A nanobody against ribosomal protein uL22

This site on large ribosomal subunit protein uL22, from an unclassified Spirochaetota, sets greasy and acidic side chains side by side. A binder has to cover leucine, isoleucine and methionine without stripping water from the nearby carboxylates and leaving them unpaired. Every structure and binding outcome here is a computational prediction, not a measurement.

Target sequence: MEAKAIGKYFRISAMKLRKVINLIREMSVSDALAILKVMPNKGARIAFKVIHSARANFKDVNREVSADGLVIKSICADEAPVLKRFLPRARGRADMMRKQNAHLTVVVALPAPEEKK

Starting nanobody: QVQLQESGGGLVQPGGSLRLSCAASGFTSDLKIMGWFRQAPGKEREFVAASMAFIGKTNYADSVKGRFTISTDNAKNTVYLQMNSLNSGDTAVYYCAAAQSYSRYWDRPEKYDYWGQGTQVTVSS

Folding the sequences together gives this model.
């Protein structure tokens, strides 16, 4: 059993977002949300939002199953296409590069059976 | 570099108590997990307890639940392991460990970046 959420076109570079998600990718959903809530940066707020949505999607589909055991199965940040807007008087190439966007994809699932040590 | 120094080991009678300490120094970024492992002669290093920084979540091996308590003193950069109701199976070298990343795999030694030298705990028969 698993559920997915995608957030698109967040105003953040994929590299900055990866720094945040790499910190929490091996956590349970509940622990990740708790940590992200107290982190004072934009990437943490984005990750919180999308992970929270993935948990909500799981609960919507699996109403009779507790979400308490959910873990992050996969979490990936991808570069999004740059929105091209021409402001004839205002924008140079450097301004377009500064508007990097990212997509964030989160899959949550109940954990696989434990491996033997 | 991060250095971990354990103290508080020793000889104790069955049913007795000990309190281990582990002081961390030399770190330039926050440690995310601090924990304790132990290794008896001829056995693999096994997980004992760990604490996740900032949210204070703890986890224990089943063999020590209810007898051992992990705690922290952030002002002293120190983690403690209170060991009560000790028995001969608790005889081992106890290692402090720390990680710079969070993980739900608190019980896996390979998830920890720094290790102390160990302190001997012996429960006499």
């Amino acid at each position: 059993m698993e559920a997915k959420a995608i957030g698109k076109y967040f105003r953040i570079s994929a590299m900055k977002l990866r720094k945040v998600i790499n910190l929490i990718r091996e956590m349970s959903v509940s622990d990740a949300l708790a940590i992200l809530k107290v982190m004072p940066n934009k990437g943490a707020r984005i990750a919180f939002k999308v992970i929270h949505s993935a948990r909500a999607n799981f609960k919507d589909v699996n109403r009779e199953v507790s979400a308490d055991g959910l873990v992050i199965k996969s979490i990936c940040a991808d570069e999004a296409p740059v929105l091209k807007r021409f402001l004839p008087r205002a924008r140079g190439r450097a301004d377009m590069m500064r508007k990097q966007n990212a997509h964030l994809t989160v899959v949550v699932a109940l954990p696989a059976p434990e491996e033997k040590k | 570099q991060v250095q971990l120094q354990e103290s508080g080991g020793g000889l104790v009678q069955p049913g007795g108590s000990l309190r281990l300490s582990c002081a961390a120094s030399g770190f330039t970024s926050d440690l995310k997990i601090m924990g304790w492992f132990r290794q008896a002669p001829g056995k693999e290093r096994e997980f004992v307890a760990a604490s996740m920084a900032f949210i204070g979540k703890t986890n224990y091996a089943d063999s020590v639940k209810g007898r051992f308590t992990i705690s922290t003193d952030n002002a002293k950069n120190t983690v403690y392991l209170q060991m009560n109701s000790l028995n001969s199976g608790d005889t081992a070298v106890y290692y402090c460990a720390a990680a710079q990343s969070y993980s739900r795999y608190w019980d896996r030694p390979e998830k920890y970046d720094y290790w102390g030298q160990g302190t001997q705990v012996t429960v006499s028969s």

Numbering is sequential along each chain, with no antibody scheme applied. At the outset, binder K32 in CDR1, M52 and I55 in CDR2, and Y102 in CDR3 cover target L23, M27 and I35. Binder K57 pairs with target D31, while binder S103, R104 and K111 converge on target E26. Each step mutates the incumbent, the best design so far, and its mutations carry forward only if the variant takes its place.

Step 1 is Y to P at position 105, where the CDR3 tyrosine just grazes target E26. Predicted binding is reduced, and the variant cannot be placed reliably. So faint a contact explains little, though proline may restrict the loop's backbone.

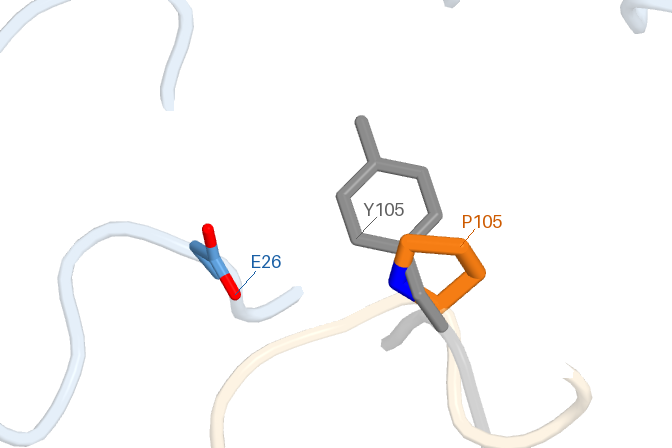
Y to P at position 105, overlaid on the earlier pose near target E26, with the old side chain gray, the new one orange and the target blue. These views use one predicted model apiece and draw its polar contacts as dashes; the discussion ignores those that don't recur across predictions.

Step 2 combines Y to I at position 102 with R to G at position 104. The tyrosine lies against target L23, M27 and I35; the arginine hydrogen-bonds to the backbone of target E26 and leans on V71. The pair comes out behind in the prediction, with no dependable pose. Lost packing or a floppier loop could be responsible.

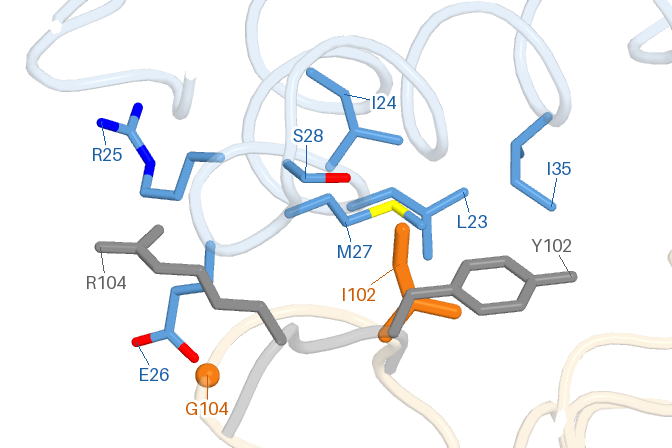
Y to I at position 102 and R to G at position 104, overlaid on the earlier pose beside target L23, E26, M27 and I35.

Step 3 is K to R at position 57, whose lysine both rests against target D31 and forms a salt bridge with it. Predicted affinity decreases. The geometry is uncertain, but keeping the charge is apparently not enough.

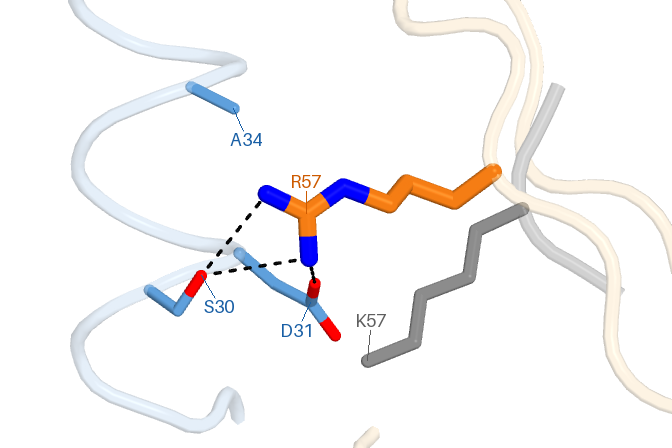
K to R at position 57, with target S30, D31 and A34.

Step 4 makes Y to S at position 102 and Y to R at position 105, replacing the ring on the target's hydrophobic patch and the one skimming E26. The variant is less likely to bind, by the model, and its placement is unclear. Serine probably leaves the patch uncovered, although either mutation could be at fault.

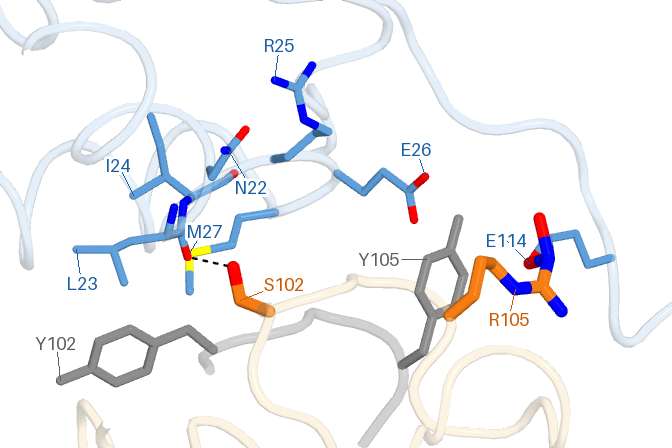
Y to S at position 102 and Y to R at position 105, near target L23, E26, M27 and E114.

Step 5 pairs A to T at position 53 in CDR2 with D to S at position 107 in CDR3. Neither original residue touches the target consistently. Predicted affinity is lower, no reliable pose emerges, and the contacts offer no explanation.

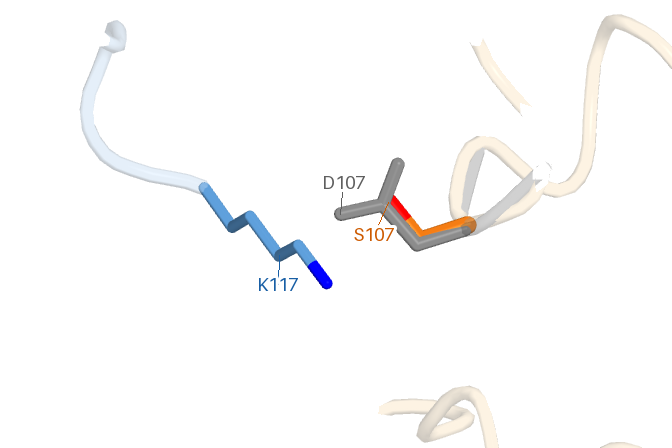
D to S at position 107, overlaid on the earlier pose near target K117.

Step 6 is K to A at position 32, where the lysine lies against target L23. Predicted binding is greatly improved, and this becomes the incumbent. The alanine makes no lasting contact, and binder M52 leaves target M27, but binder Y102 gains a backbone-to-backbone hydrogen bond with target L23. Removing a long, charged side chain beside the leucine may let CDR3 settle closer.

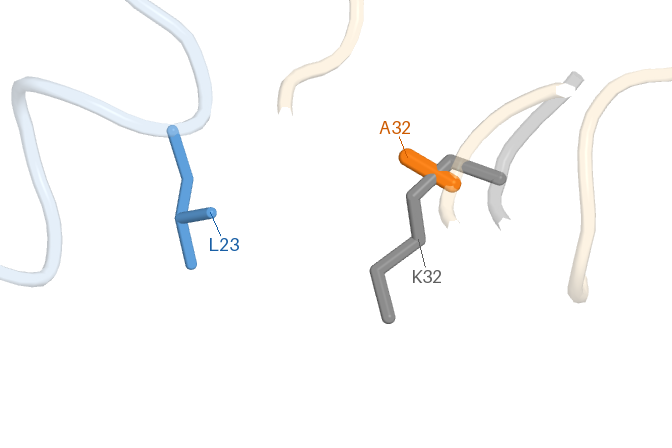
K to A at position 32, with target L23.

Step 7 makes I to F at position 55, Q to K at position 100, S to N at position 103 and K to Y at position 111. The isoleucine sits on target A34 and I35, the glutamine brushes L23, and the serine and lysine engage E26. The variant comes out far behind in the prediction and has no trustworthy pose. Disturbing two partners of the glutamate is one plausible cause among several.

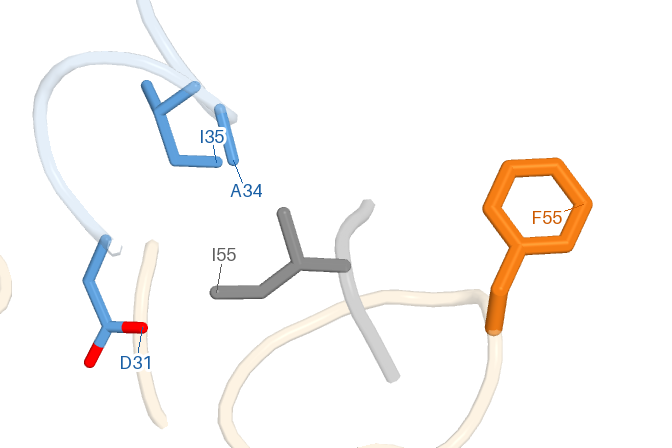
I to F at position 55, overlaid on the earlier pose beside target D31, A34 and I35.

Step 8 repeats K to R at position 57, now with binder A32 present and the lysine still packed and paired with target D31. Predicted binding is reduced. Arginine keeps the salt bridge but loses the packing, which suggests that lysine's shape fits better.

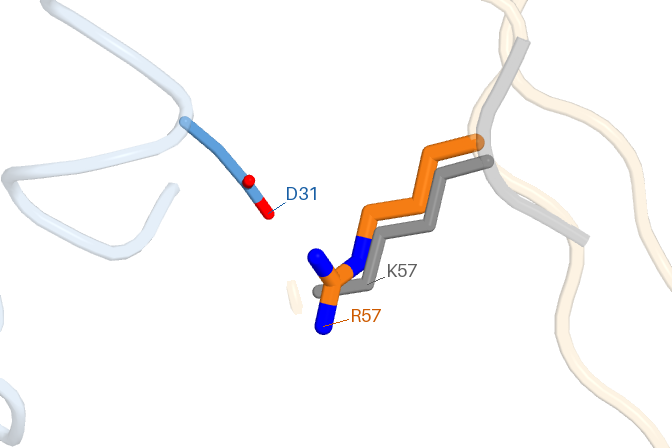
K to R at position 57, with target D31.

Step 9 is Y to F at position 102. The tyrosine covers target M27 and I35 and bonds to L23 through its backbone. Predicted affinity increases, and the mutation is kept. Phenylalanine preserves those contacts and adds packing against target L23, while binder M52 returns to target M27 and binder F54 reaches target V38 and M39. A ring without a hydroxyl probably seats more easily on this nonpolar surface.

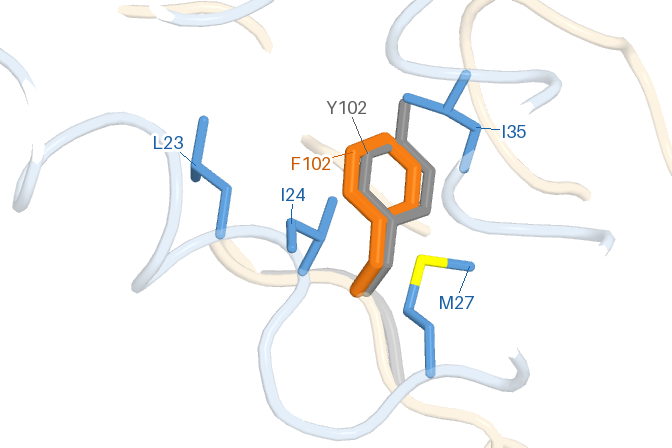
Y to F at position 102, among target L23, I24, M27 and I35.

Step 10 brings S to K at position 101 and D to H at position 107, both in CDR3. The serine only skims target N22 and L23, and the aspartate has no steady partner. The variant is more likely to bind, by the model, so both carry forward. The lysine lies against target L23, while the histidine stays unengaged. Added packing or a more positive charge near an acidic site could help, but the two mutations are not tested apart.

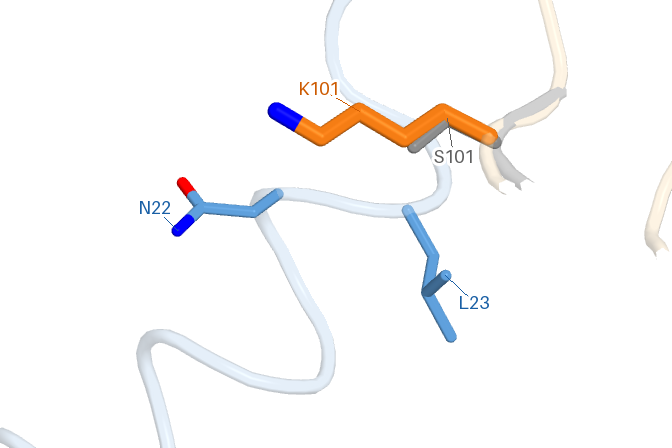
S to K at position 101, with target N22 and L23.

Step 11 makes F to S at position 54, K to W at position 57, K to Y at position 101 and S to V at position 103. In turn, the old residues cover target V38 and M39, pair with D31, rest on L23 and hydrogen-bond to E26. Predicted affinity is much lower, and no clear pose is found. Giving up hydrophobic and polar partners together is the likely cost.

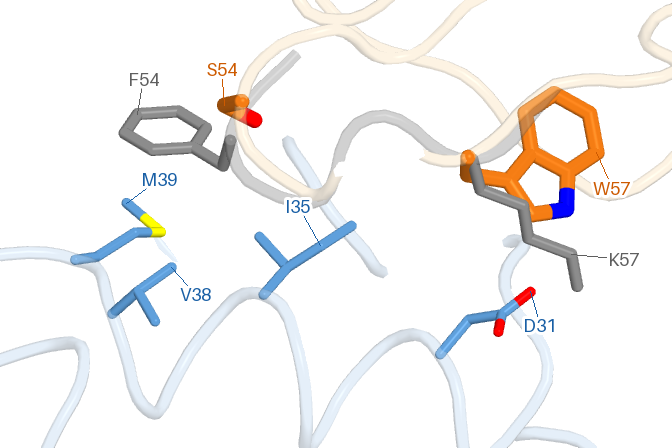
F to S at position 54 and K to W at position 57, overlaid on the earlier pose beside target D31, I35, V38 and M39.

Step 12 is M to I at position 52, where the methionine meets target M27. Predicted affinity decreases sharply. Isoleucine holds no steady contact, and binder K57 loses its packing against target D31. The shorter, branched side chain seems unable to span the gap.

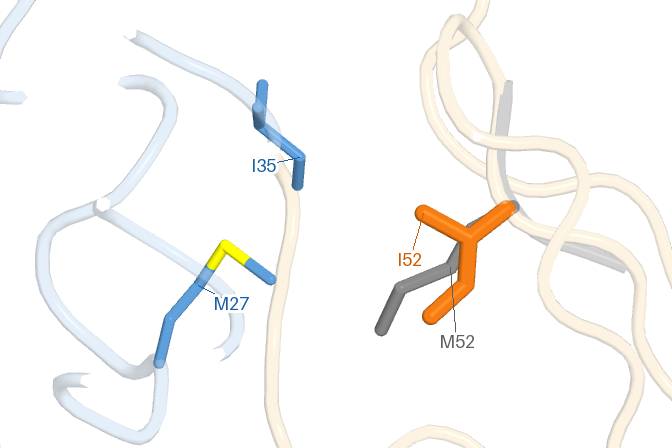
M to I at position 52, with target M27 and I35.

Step 13 joins M to V at position 52 with K to Y at position 57, changing the partners of target M27 and D31. Predicted binding is greatly reduced, leaving the pose unresolved. Valine presumably shares isoleucine's poor reach, and tyrosine cannot form the salt bridge.

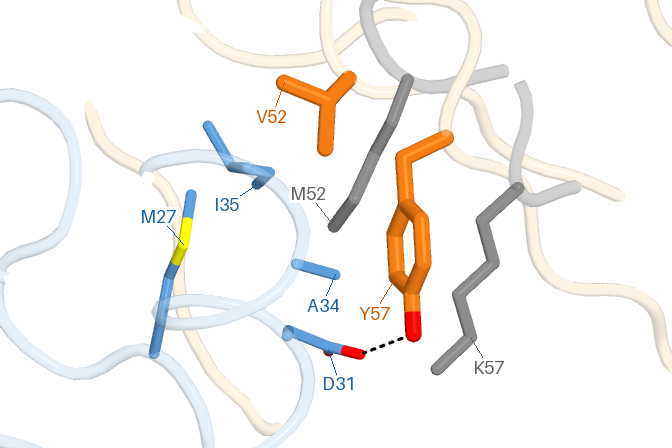
M to V at position 52 and K to Y at position 57, with target M27, D31, A34 and I35.

Step 14 takes K to Y at position 111 alone, replacing the lysine that pairs with target E26. It comes out behind in the prediction. Tyrosine hardly reaches the glutamate, and binder S103 loses its hydrogen bond to it, so the salt bridge may also hold that carboxylate in position.

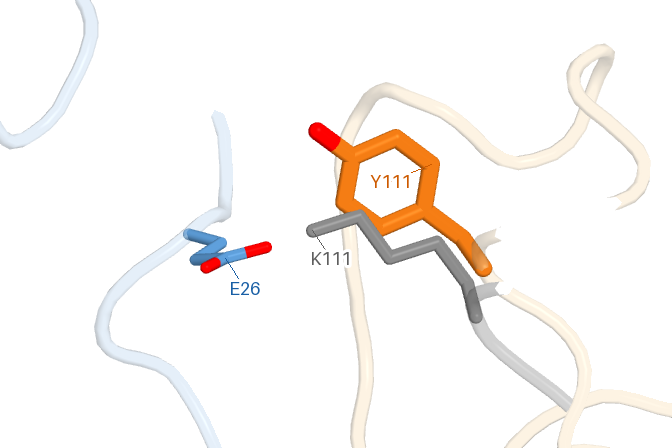
K to Y at position 111, with target E26.

Step 15 makes F to Y at position 54, Q to E at position 100, Y to F at position 105 and W to T at position 106. The phenylalanine covers target V38 and M39, the glutamine and tyrosine graze L23 and E26 respectively, and the tryptophan has no regular contact. Predicted affinity is higher, and all four enter the incumbent. Binder Y54, E100 and T106 behave like their predecessors, but F105 rests on target E115 and binder S103 gains packing against target E26. That added contact may explain the gain, though no single mutation can claim it.

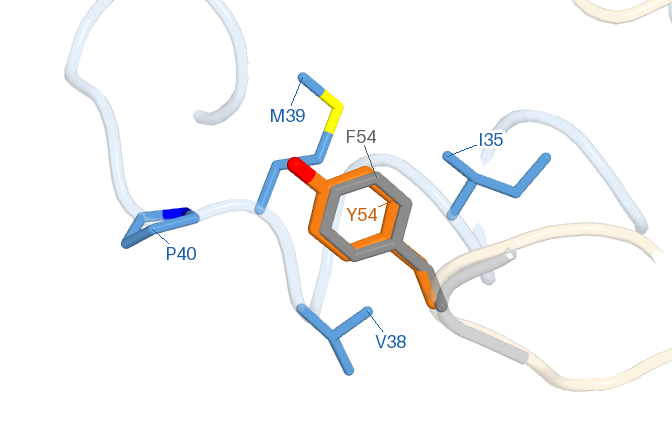
F to Y at position 54, with target I35, V38, M39 and P40.

Step 16 combines Y to W at position 54 with R to L at position 104. The tyrosine lies on target V38 and M39; the arginine bonds to the backbone of target E26, touches V71 and by now forms a salt bridge with E115. The variant is far less likely to bind, by the model, and cannot be positioned with confidence. Leucine lacks arginine's polar tip and tryptophan may be too bulky, but their effects cannot be separated.

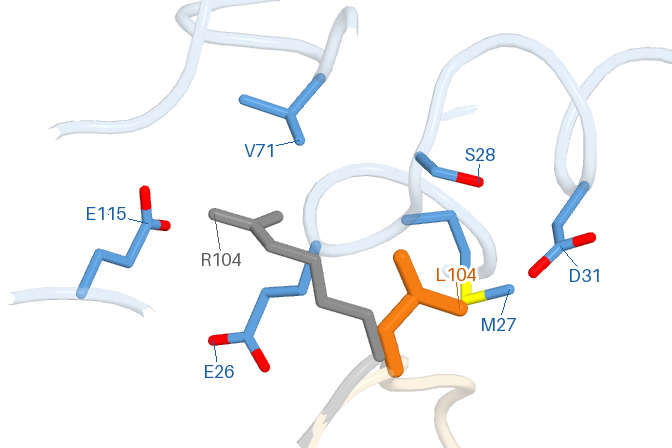
R to L at position 104, overlaid on the earlier pose near target E26, V71 and E115.

The best design is the one from step 15, which comes out far ahead of the start in the prediction. Its confidently modelled interface also has binder R108 hydrogen-bonding to the backbone of target E115 and K117.

Final sequence: QVQLQESGGGLVQPGGSLRLSCAASGFTSDLAIMGWFRQAPGKEREFVAASMAYIGKTNYADSVKGRFTISTDNAKNTVYLQMNSLNSGDTAVYYCAAAEKFSRFTHRPEKYDYWGQGTQVTVSS

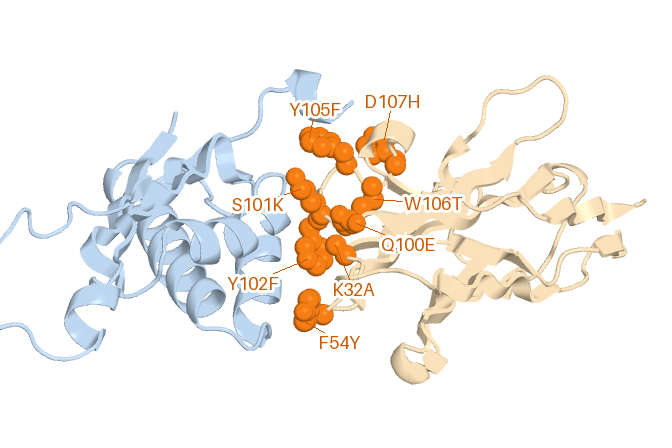
The whole final complex, with the target pale blue, the binder pale orange and side chains that differ from the start as orange spheres.

The predictions favor hydrophobic cover edged with positive charge. The cover comes from binder F102 on target L23, M27 and I35, with its backbone bonded to L23; a long, unbranched methionine at 52 on target M27; isoleucine at 55 on target A34 and I35; and phenylalanine or tyrosine at 54 on target V38 and M39. Around it, they favor lysine at 57 for target D31, serine at 103 and lysine at 111 for target E26, and arginine at 104 for that glutamate's backbone and target E115, although positions 54, 55, 103 and 104 are only ever changed in combinations. They prefer a small alanine to lysine at 32, and argue against a hydroxyl on the ring at 102, a short branched residue at 52, proline at 105, and replacing the lysines at 57 and 111, even with arginine at 57.